# Substitutions in a nanobody designed against an MIP18 family-like protein

The target was an MIP18 family-like domain-containing protein from Chloroflexota.

Target sequence: MVDAGQLRSAILEKMATVIDPESGVDVVRMRLIEDLAVDDAGRVSYTFRPSSAFCPIAVPLADAIQRAVAEVPGVASQEVQIIGFALSEELAAALKQAIEEKLRQVKGKAGEEPPSAKE

Starting nanobody, numbered sequentially rather than by an antibody scheme: QVQLVESGGGLVQAGGSLRLSCAASGITSPPYYMGWYRQAPGKERELVAGIIIEYDFTYYADSVKGRFTISRDNAKNTVYLQMNSLKPEDTAVYYCAAILDPDNLGPYWGQGTQVTVSS

A model of the two together, with the target as the first chain:
């Protein structure tokens, strides 16, 4: 069982390691993360709002945020909305899938978790 | 020193095609991300297409989806933008950007290449 309050705090702390390079300030202090919610099953939801609809790195930044959240122990899944940028829902879902695919490949190659445990 | 050099721009009639290239030099490993951007006079620079190379994940602005294709040459640290069914509104300076490492999201930019689509 996951303590949702402790998990939420850990997620915020991890998100704060992601720096917006235009400002040099982390995405949490920049207020780019909205509506962060965590339940007892480790399901995470939040909204990412880039500082500008024309932010050139909005996709790499969203990817970095999702990677950071996925690394927090106790996170089972994440649902991300991207607001203020074109293709937000489709892009967020596609990025989530790509990150999960990559993490699965890394774990399999590193031998941290045998593939048979996931069948 | 990291350098990005765009090529392949030019003048083309509406309905025509162009292929842009962006070669990255001065790097020791493949970039994390490369993307194409464009800026028309009096407008903000906008995303055209991007690839997160680590995941082989591609995405496009709505305005070019189905007409433009981003691709890469694994051997040369080069990305391409195949631009088909060109329209006068595609006229812009096209820029390449690269992010070398997901832990440092500051992009490197190329000098840009002009694309002009006449009616």
């Amino acid at each position: 069982m996951v303590d949702a309050g402790q998990l939420r705090s850990a997620i915020l702390e991890k998100m704060a390691t992601v720096i917006d390079p235009e400002s040099g300030v982390d995405v949490v202090r920049m207020r780019l993360i909205e509506d962060l919610a965590v339940d007892d099953a480790g399901r995470v939801s939040y909204t990412f709002r880039p500082s500008s609809a024309f932010c050139p790195i909005a996709v790499p930044l969203a990817d970095a945020i999702q990677r950071a959240v996925a690394e927090v122990p106790g996170v089972a899944s994440q649902e991300v909305q991207i607001i203020g940028f074109a293709l937000s829902e489709e892009l967020a879902a596609a990025l989530k899938q790509a990150i999960e695919e990559k993490l699965r490949q890394v774990k399999g190659k590193a031998g941290e978790e045998p593939p048979s445990a996931k069948e | 020193q990291v350098q990005l050099v765009e090529s392949g721009g030019g003048l083309v009639q509406a309905g025509g095609s162009l292929r842009l290239s962006c070669a990255a030099s001065g790097i020791t490993s493949p970039p994390y991300y490369m993307g194409w951007y464009r800026q028309a006079p009096g407008k903000e620079r906008e995303l055209v297409a991007g690839i997160i190379i680590e995941y082989d994940f591609t995405y496009y602005a709505d305005s070019v989806k189905g007409r433009f294709t981003i691709s890469r040459d694994n051997a040369k640290n080069t990305v391409y933008l195949q631009m088909n069914s060109l329209k006068p509104e595609d006229t812009a300076v096209y820029y390449c950007a690269a992010i070398l490492d997901p832990d440092n999201l500051g992009p490197y930019w190329g000098q840009g290449t002009q694309v002009t689509v006449s009616s």

Structures and outcomes alike were computed, not measured, with each effect judged by comparing predicted interfaces.

Trial 1. The Y32L+Y33L variant was dropped, being predicted to bind far worse than the starting design. In the binder's CDR1, Y32 had hydrogen-bonded to target D63, and Y33 had rested against target P60. Leucine offers neither a hydroxyl nor a flat ring, which may explain why the variant could not be placed reliably.

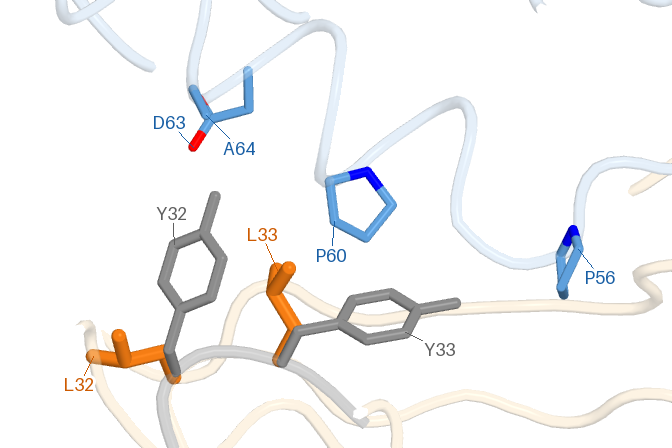
Y32L+Y33L overlaid on the earlier pose, with old side chains gray, new ones orange, and target P56, P60, D63 and A64 blue. The close-ups each come from a single predicted structure, whose polar contacts are dashed; the text counts only contacts that most of the models share.

Trial 2. Y33G+G106P made the binder's predicted binding much weaker, leaving its position uncertain. Glycine removed the ring that had covered target P60, while proline constrained CDR3 where it had only grazed target P21. Either substitution could have been responsible.

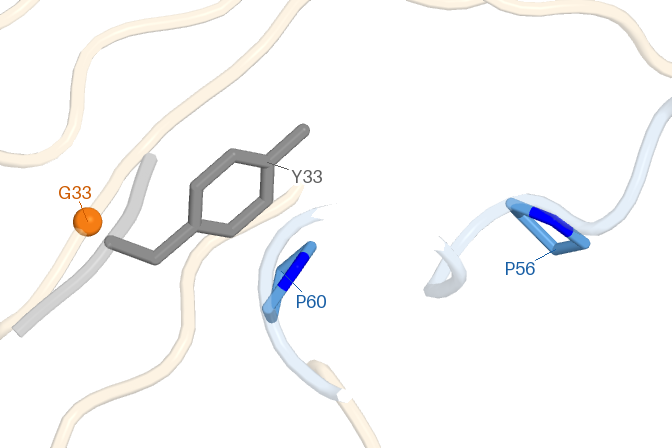
Y33G beside target P56 and P60.

Trial 3. The F57Y+Y59I variant showed far poorer predicted binding. In CDR2, F57 had lain against target L91, A94, L95 and A98, and Y59 against target V59 and L91. No dependable complex emerged, but an added hydroxyl and a branched, shorter side chain plausibly fitted these nonpolar helical surfaces badly.

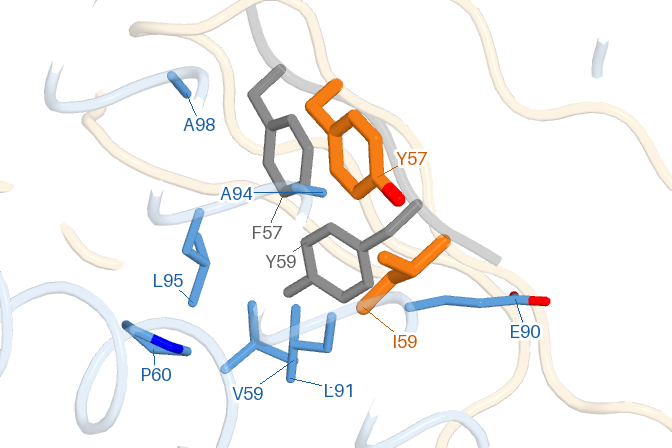
F57Y+Y59I near target V59, L91, A94, L95 and A98.

Trial 4. The binder with F57W+Y59N was a much weaker predicted hit than the parent sequence and found no settled orientation. Tryptophan may have been too bulky for phenylalanine's place beside target A94 and L95, while polar asparagine could offer little to target V59 and L91.

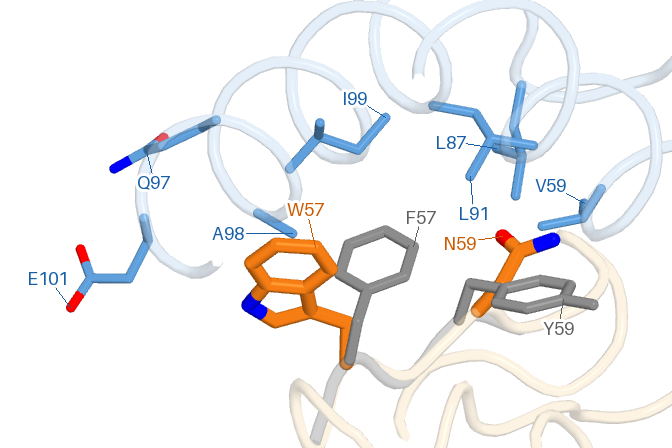
F57W+Y59N overlaid on the earlier pose, near target V59, L91 and A98.

Trial 5. Against the parent sequence, Y32G+Y33R lost heavily on predicted binding. Glycine could not keep the side-chain hydrogen bond to target D63, and arginine put a flexible, charged group where a ring had met target P60. Any new contacts were too uncertain to interpret.

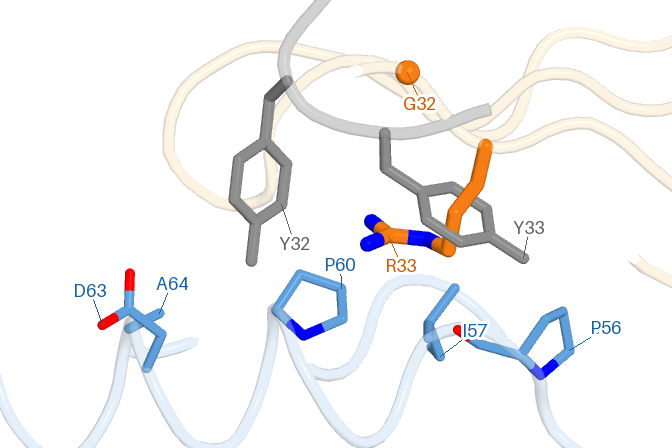
Y32G+Y33R near target P56, I57, P60 and D63.

Trial 6. The Y32H+G106A variant was a keeper, predicted to bind better, and became the parent sequence. Histidine, also a polar ring, preserved the hydrogen bond to target D63, and alanine merely brushed target P21, as glycine had. Elsewhere, binder Y55 stopped packing against target A98, as did binder P102 against target R67. These contacts did not explain the gain.

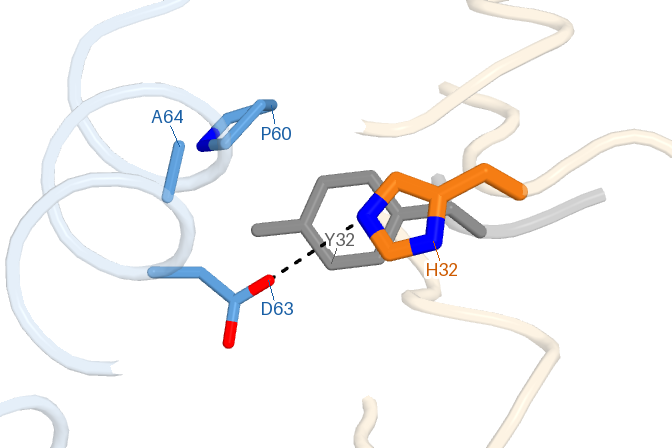
Y32H beside target P60, D63 and A64.

Trial 7. H32Y+Y59M+P107L made the modelled binding stronger, and all were carried forward alongside A106. The restored Y32 still bonded to target D63, but now also packed against it and P60, and hydrogen-bonded to the P60 backbone. M59 retained target V59 and L91 while adding L87 and E90, and L107 reached target P56 as well as I57. Binder Y33 also picked up target V59, and binder A61 met target L87. Flexible nonpolar side chains may have followed this surface more closely, although no single substitution could be credited.

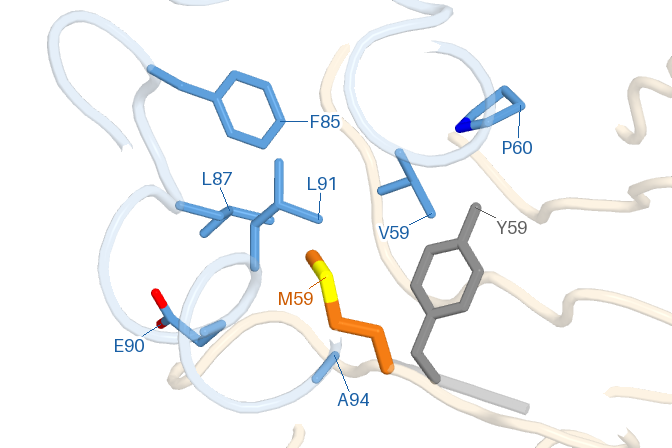
Y59M among target V59, L87, E90 and L91.

Trial 8. The A106P+L107R variant showed much poorer computed binding, with no trustworthy placement. A106 had only skimmed target P21, but L107 had covered target P56 and I57. A charge probably suited that nonpolar patch badly, and proline may have distorted the loop.

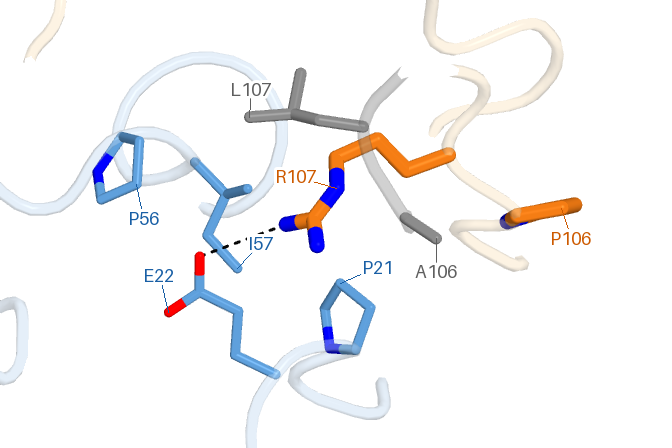
A106P+L107R near target P21, E22, P56 and I57.

Trial 9. With L105A+A106V, the binder was a far weaker predicted hit than the parent sequence. L105 had spanned target P21, L61 and A64, a reach that alanine probably lacked, while valine added bulk where A106 had scarcely met the target. The new interface remained unresolved.

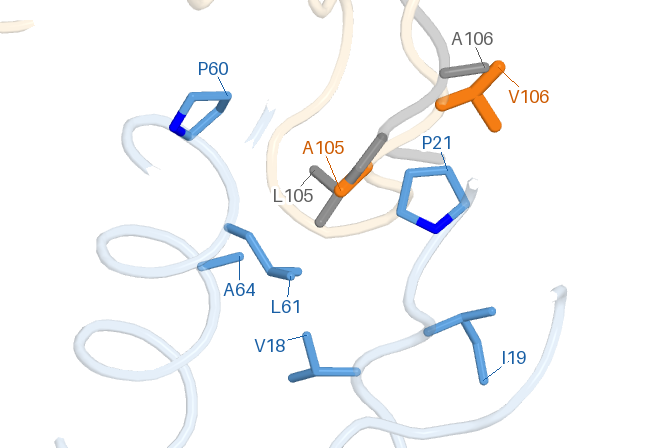
L105A+A106V near target P21, L61 and A64.

Trial 10. Compared with the parent sequence, Y32L+L105V was predicted to lose by a wide margin, and its docking was uncertain. Leucine could not reproduce Y32's hydrogen bonds to target D63 and the P60 backbone. Valine kept position 105 nonpolar but may have fallen short of target L61 and A64.

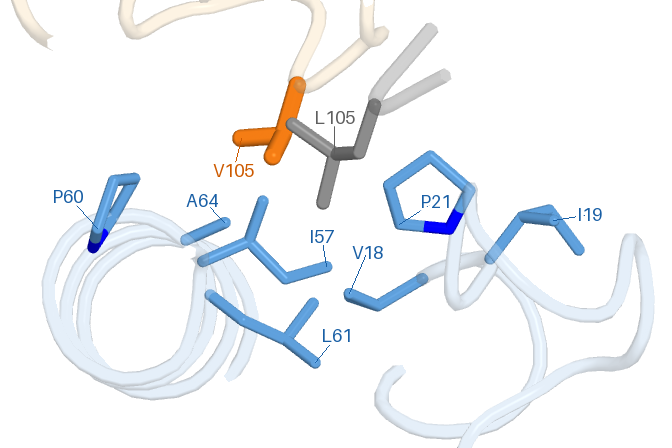
L105V facing target P21, P60, L61 and A64.

Trial 11. The F57I+P102A+L107V variant was discarded, with far worse predicted binding and no clear binding mode. In this parent sequence, F57 had leaned on target A94, P102 had lightly touched target A64 and R67, and L107 had covered target P56 and I57. Shrinking these side chains together may have loosened the fit.

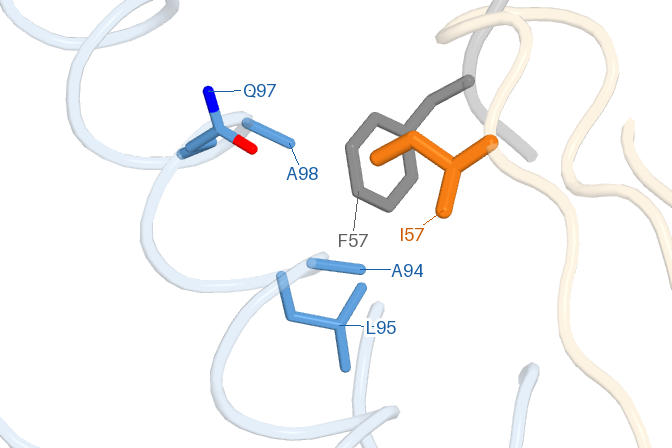
F57I beside target A94, L95, Q97 and A98.

Trial 12. Y33V+F57Y made the expected binding much worse. Valine removed the ring lying across target V59 and P60, and tyrosine added a hydroxyl to the ring by target A94. No reliable structure resulted, and since F57Y again came with another substitution, its own effect remained unknown.

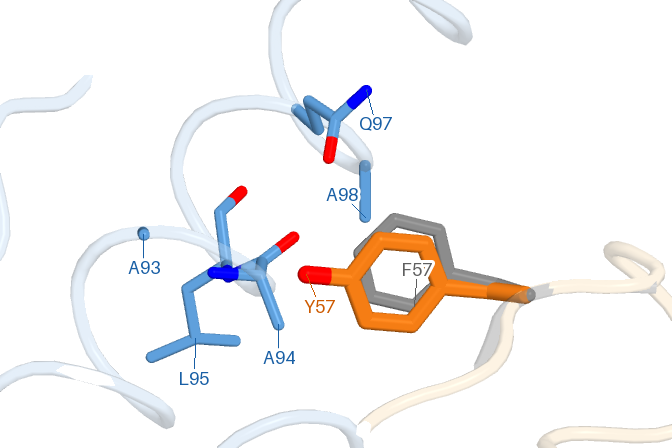
F57Y overlaid on the earlier pose, beside target A94, L95 and A98.

Trial 13. The I52D+L105I+L107E variant showed far poorer modelled binding and could not be positioned with confidence. I52 had sat against target D63, so aspartate there risked charge repulsion. Glutamate brought another charge toward nonpolar target P56 and I57, while isoleucine reshaped the side chain that had fitted target P21, L61 and A64.

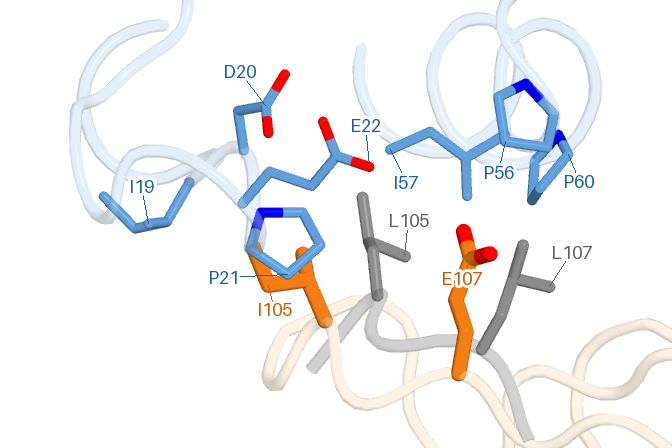
L105I+L107E overlaid on the earlier pose, near target P21, E22, P56 and I57.

Trial 14. The binder carrying Y33I+L105F was predicted to be a much weaker hit than the parent sequence, with no convincing arrangement. Isoleucine lacked Y33's flat face for target V59 and P60, and phenylalanine may have crowded L105's site among target P21, L61 and A64. Hydrophobicity alone was apparently insufficient.

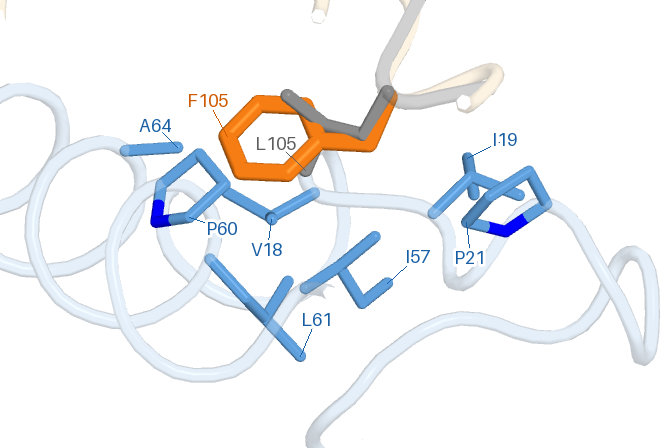
L105F overlaid on the earlier pose, near target P21, L61 and A64.

Trial 15. Against the parent sequence, Y55S+I99T won on predicted binding, and both substitutions were kept. Y55 had contacted target D63, R67 and K102, hydrogen-bonding to R67 and K102, whereas serine made no consistent contact. T99 stayed against target P60, as isoleucine had, and binder L105 now reached P60 too. Binder F57 also lay more broadly across target V59, A94, L95 and A98. Smaller side chains may have let their neighbours settle, outweighing the lost hydrogen bonds.

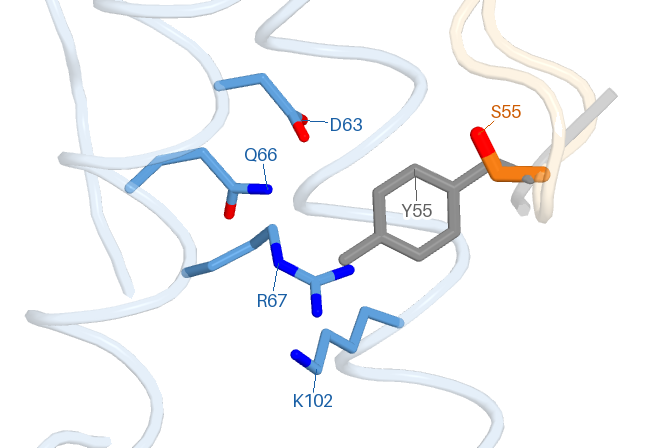
Y55S near target D63, Q66, R67 and K102.

Trial 16. The F57I+M59Y variant was dropped for far worse predicted binding. Binder I57 only grazed target A98, giving up phenylalanine's broad footprint. Y59 kept target V59 but lost methionine's contacts with target L87, E90, L91 and A94. Binder A61 and T99 also left target L87 and P60, respectively, and binder D62 lost its backbone hydrogen bond to target E90, suggesting that the disruption spread beyond CDR2.

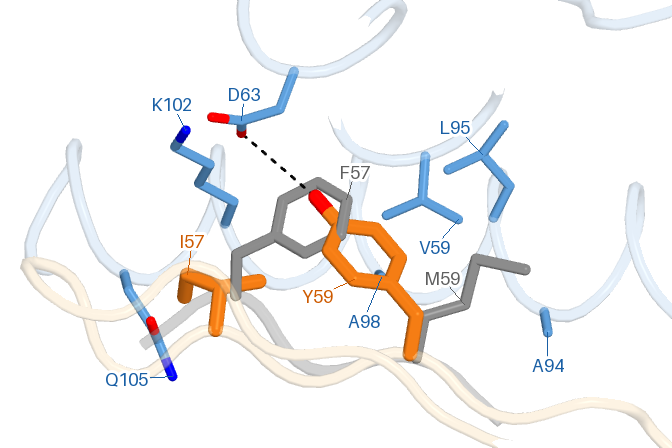
F57I+M59Y near target V59, A94, L95 and A98, with the old binder overlaid on the new pose.

Trial 17. L105H+L107N made the computed binding far weaker and left the complex ill-defined. L105 had nestled among target P21, P60, L61 and A64, with L107 on target P56 and I57. Polar replacements would probably have paid to shed water there while gaining little in return.

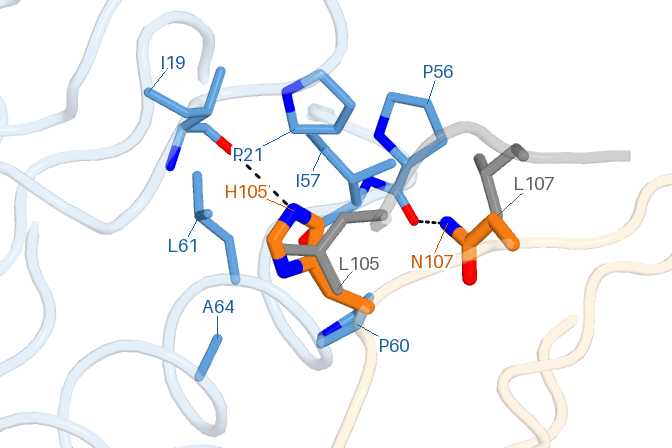
L105H+L107N near target P21, P56, I57, P60 and L61.

Trial 18. The Y33D+M59Y variant showed much poorer predicted binding, without a credible placement. Aspartate put a charge where Y33 had covered target V59 and P60. Tyrosine, although present in the starting design, may have been too rigid to follow methionine's path along target L87, E90, L91 and A94.

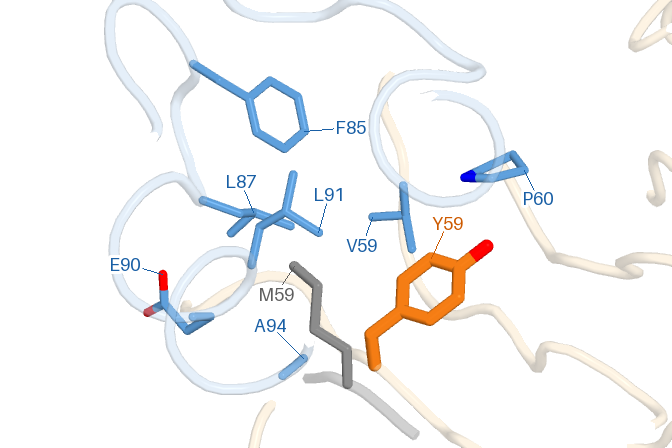
M59Y among target V59, L87, E90, L91 and A94.

The best design came from trial 15. It carried Y55S+Y59M+I99T+G106A+P107L and was predicted to bind far better than the start, through a confidently modelled interface.

Final sequence: QVQLVESGGGLVQAGGSLRLSCAASGITSPPYYMGWYRQAPGKERELVAGIIIESDFTMYADSVKGRFTISRDNAKNTVYLQMNSLKPEDTAVYYCAATLDPDNLALYWGQGTQVTVSS

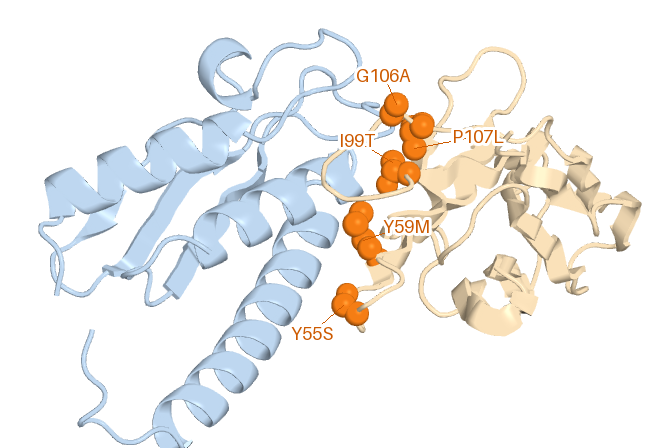
The whole final complex, with the target pale blue, the binder pale orange and side chains that differ from the start as orange spheres.

The predictions favored a closely fitted, mostly nonpolar interface. In the binder's CDR1, that meant a hydrogen-bonding ring at 32, tyrosine or histidine, for target D63, and tyrosine at 33 over target V59 and P60. In CDR2, it meant phenylalanine at 57 and methionine at 59 against target V59 and the stretch from L87 to A98, with I52 left uncharged beside target D63. In CDR3, it meant leucine at 105 for target P21, P60, L61 and A64, and at 107 for target P56 and I57. Framework Y37 and W109 also met target P56 but were never varied. Small residues were accommodated at binder positions 55, 99 and 106.

The predictions disfavored variants that removed the ring at binder position 32, replaced Y33, F57 or L105 even conservatively, put polar or charged residues at 107, or put proline or valine at 106. Because every trial combined substitutions, these preferences remained inferences from the overall pattern.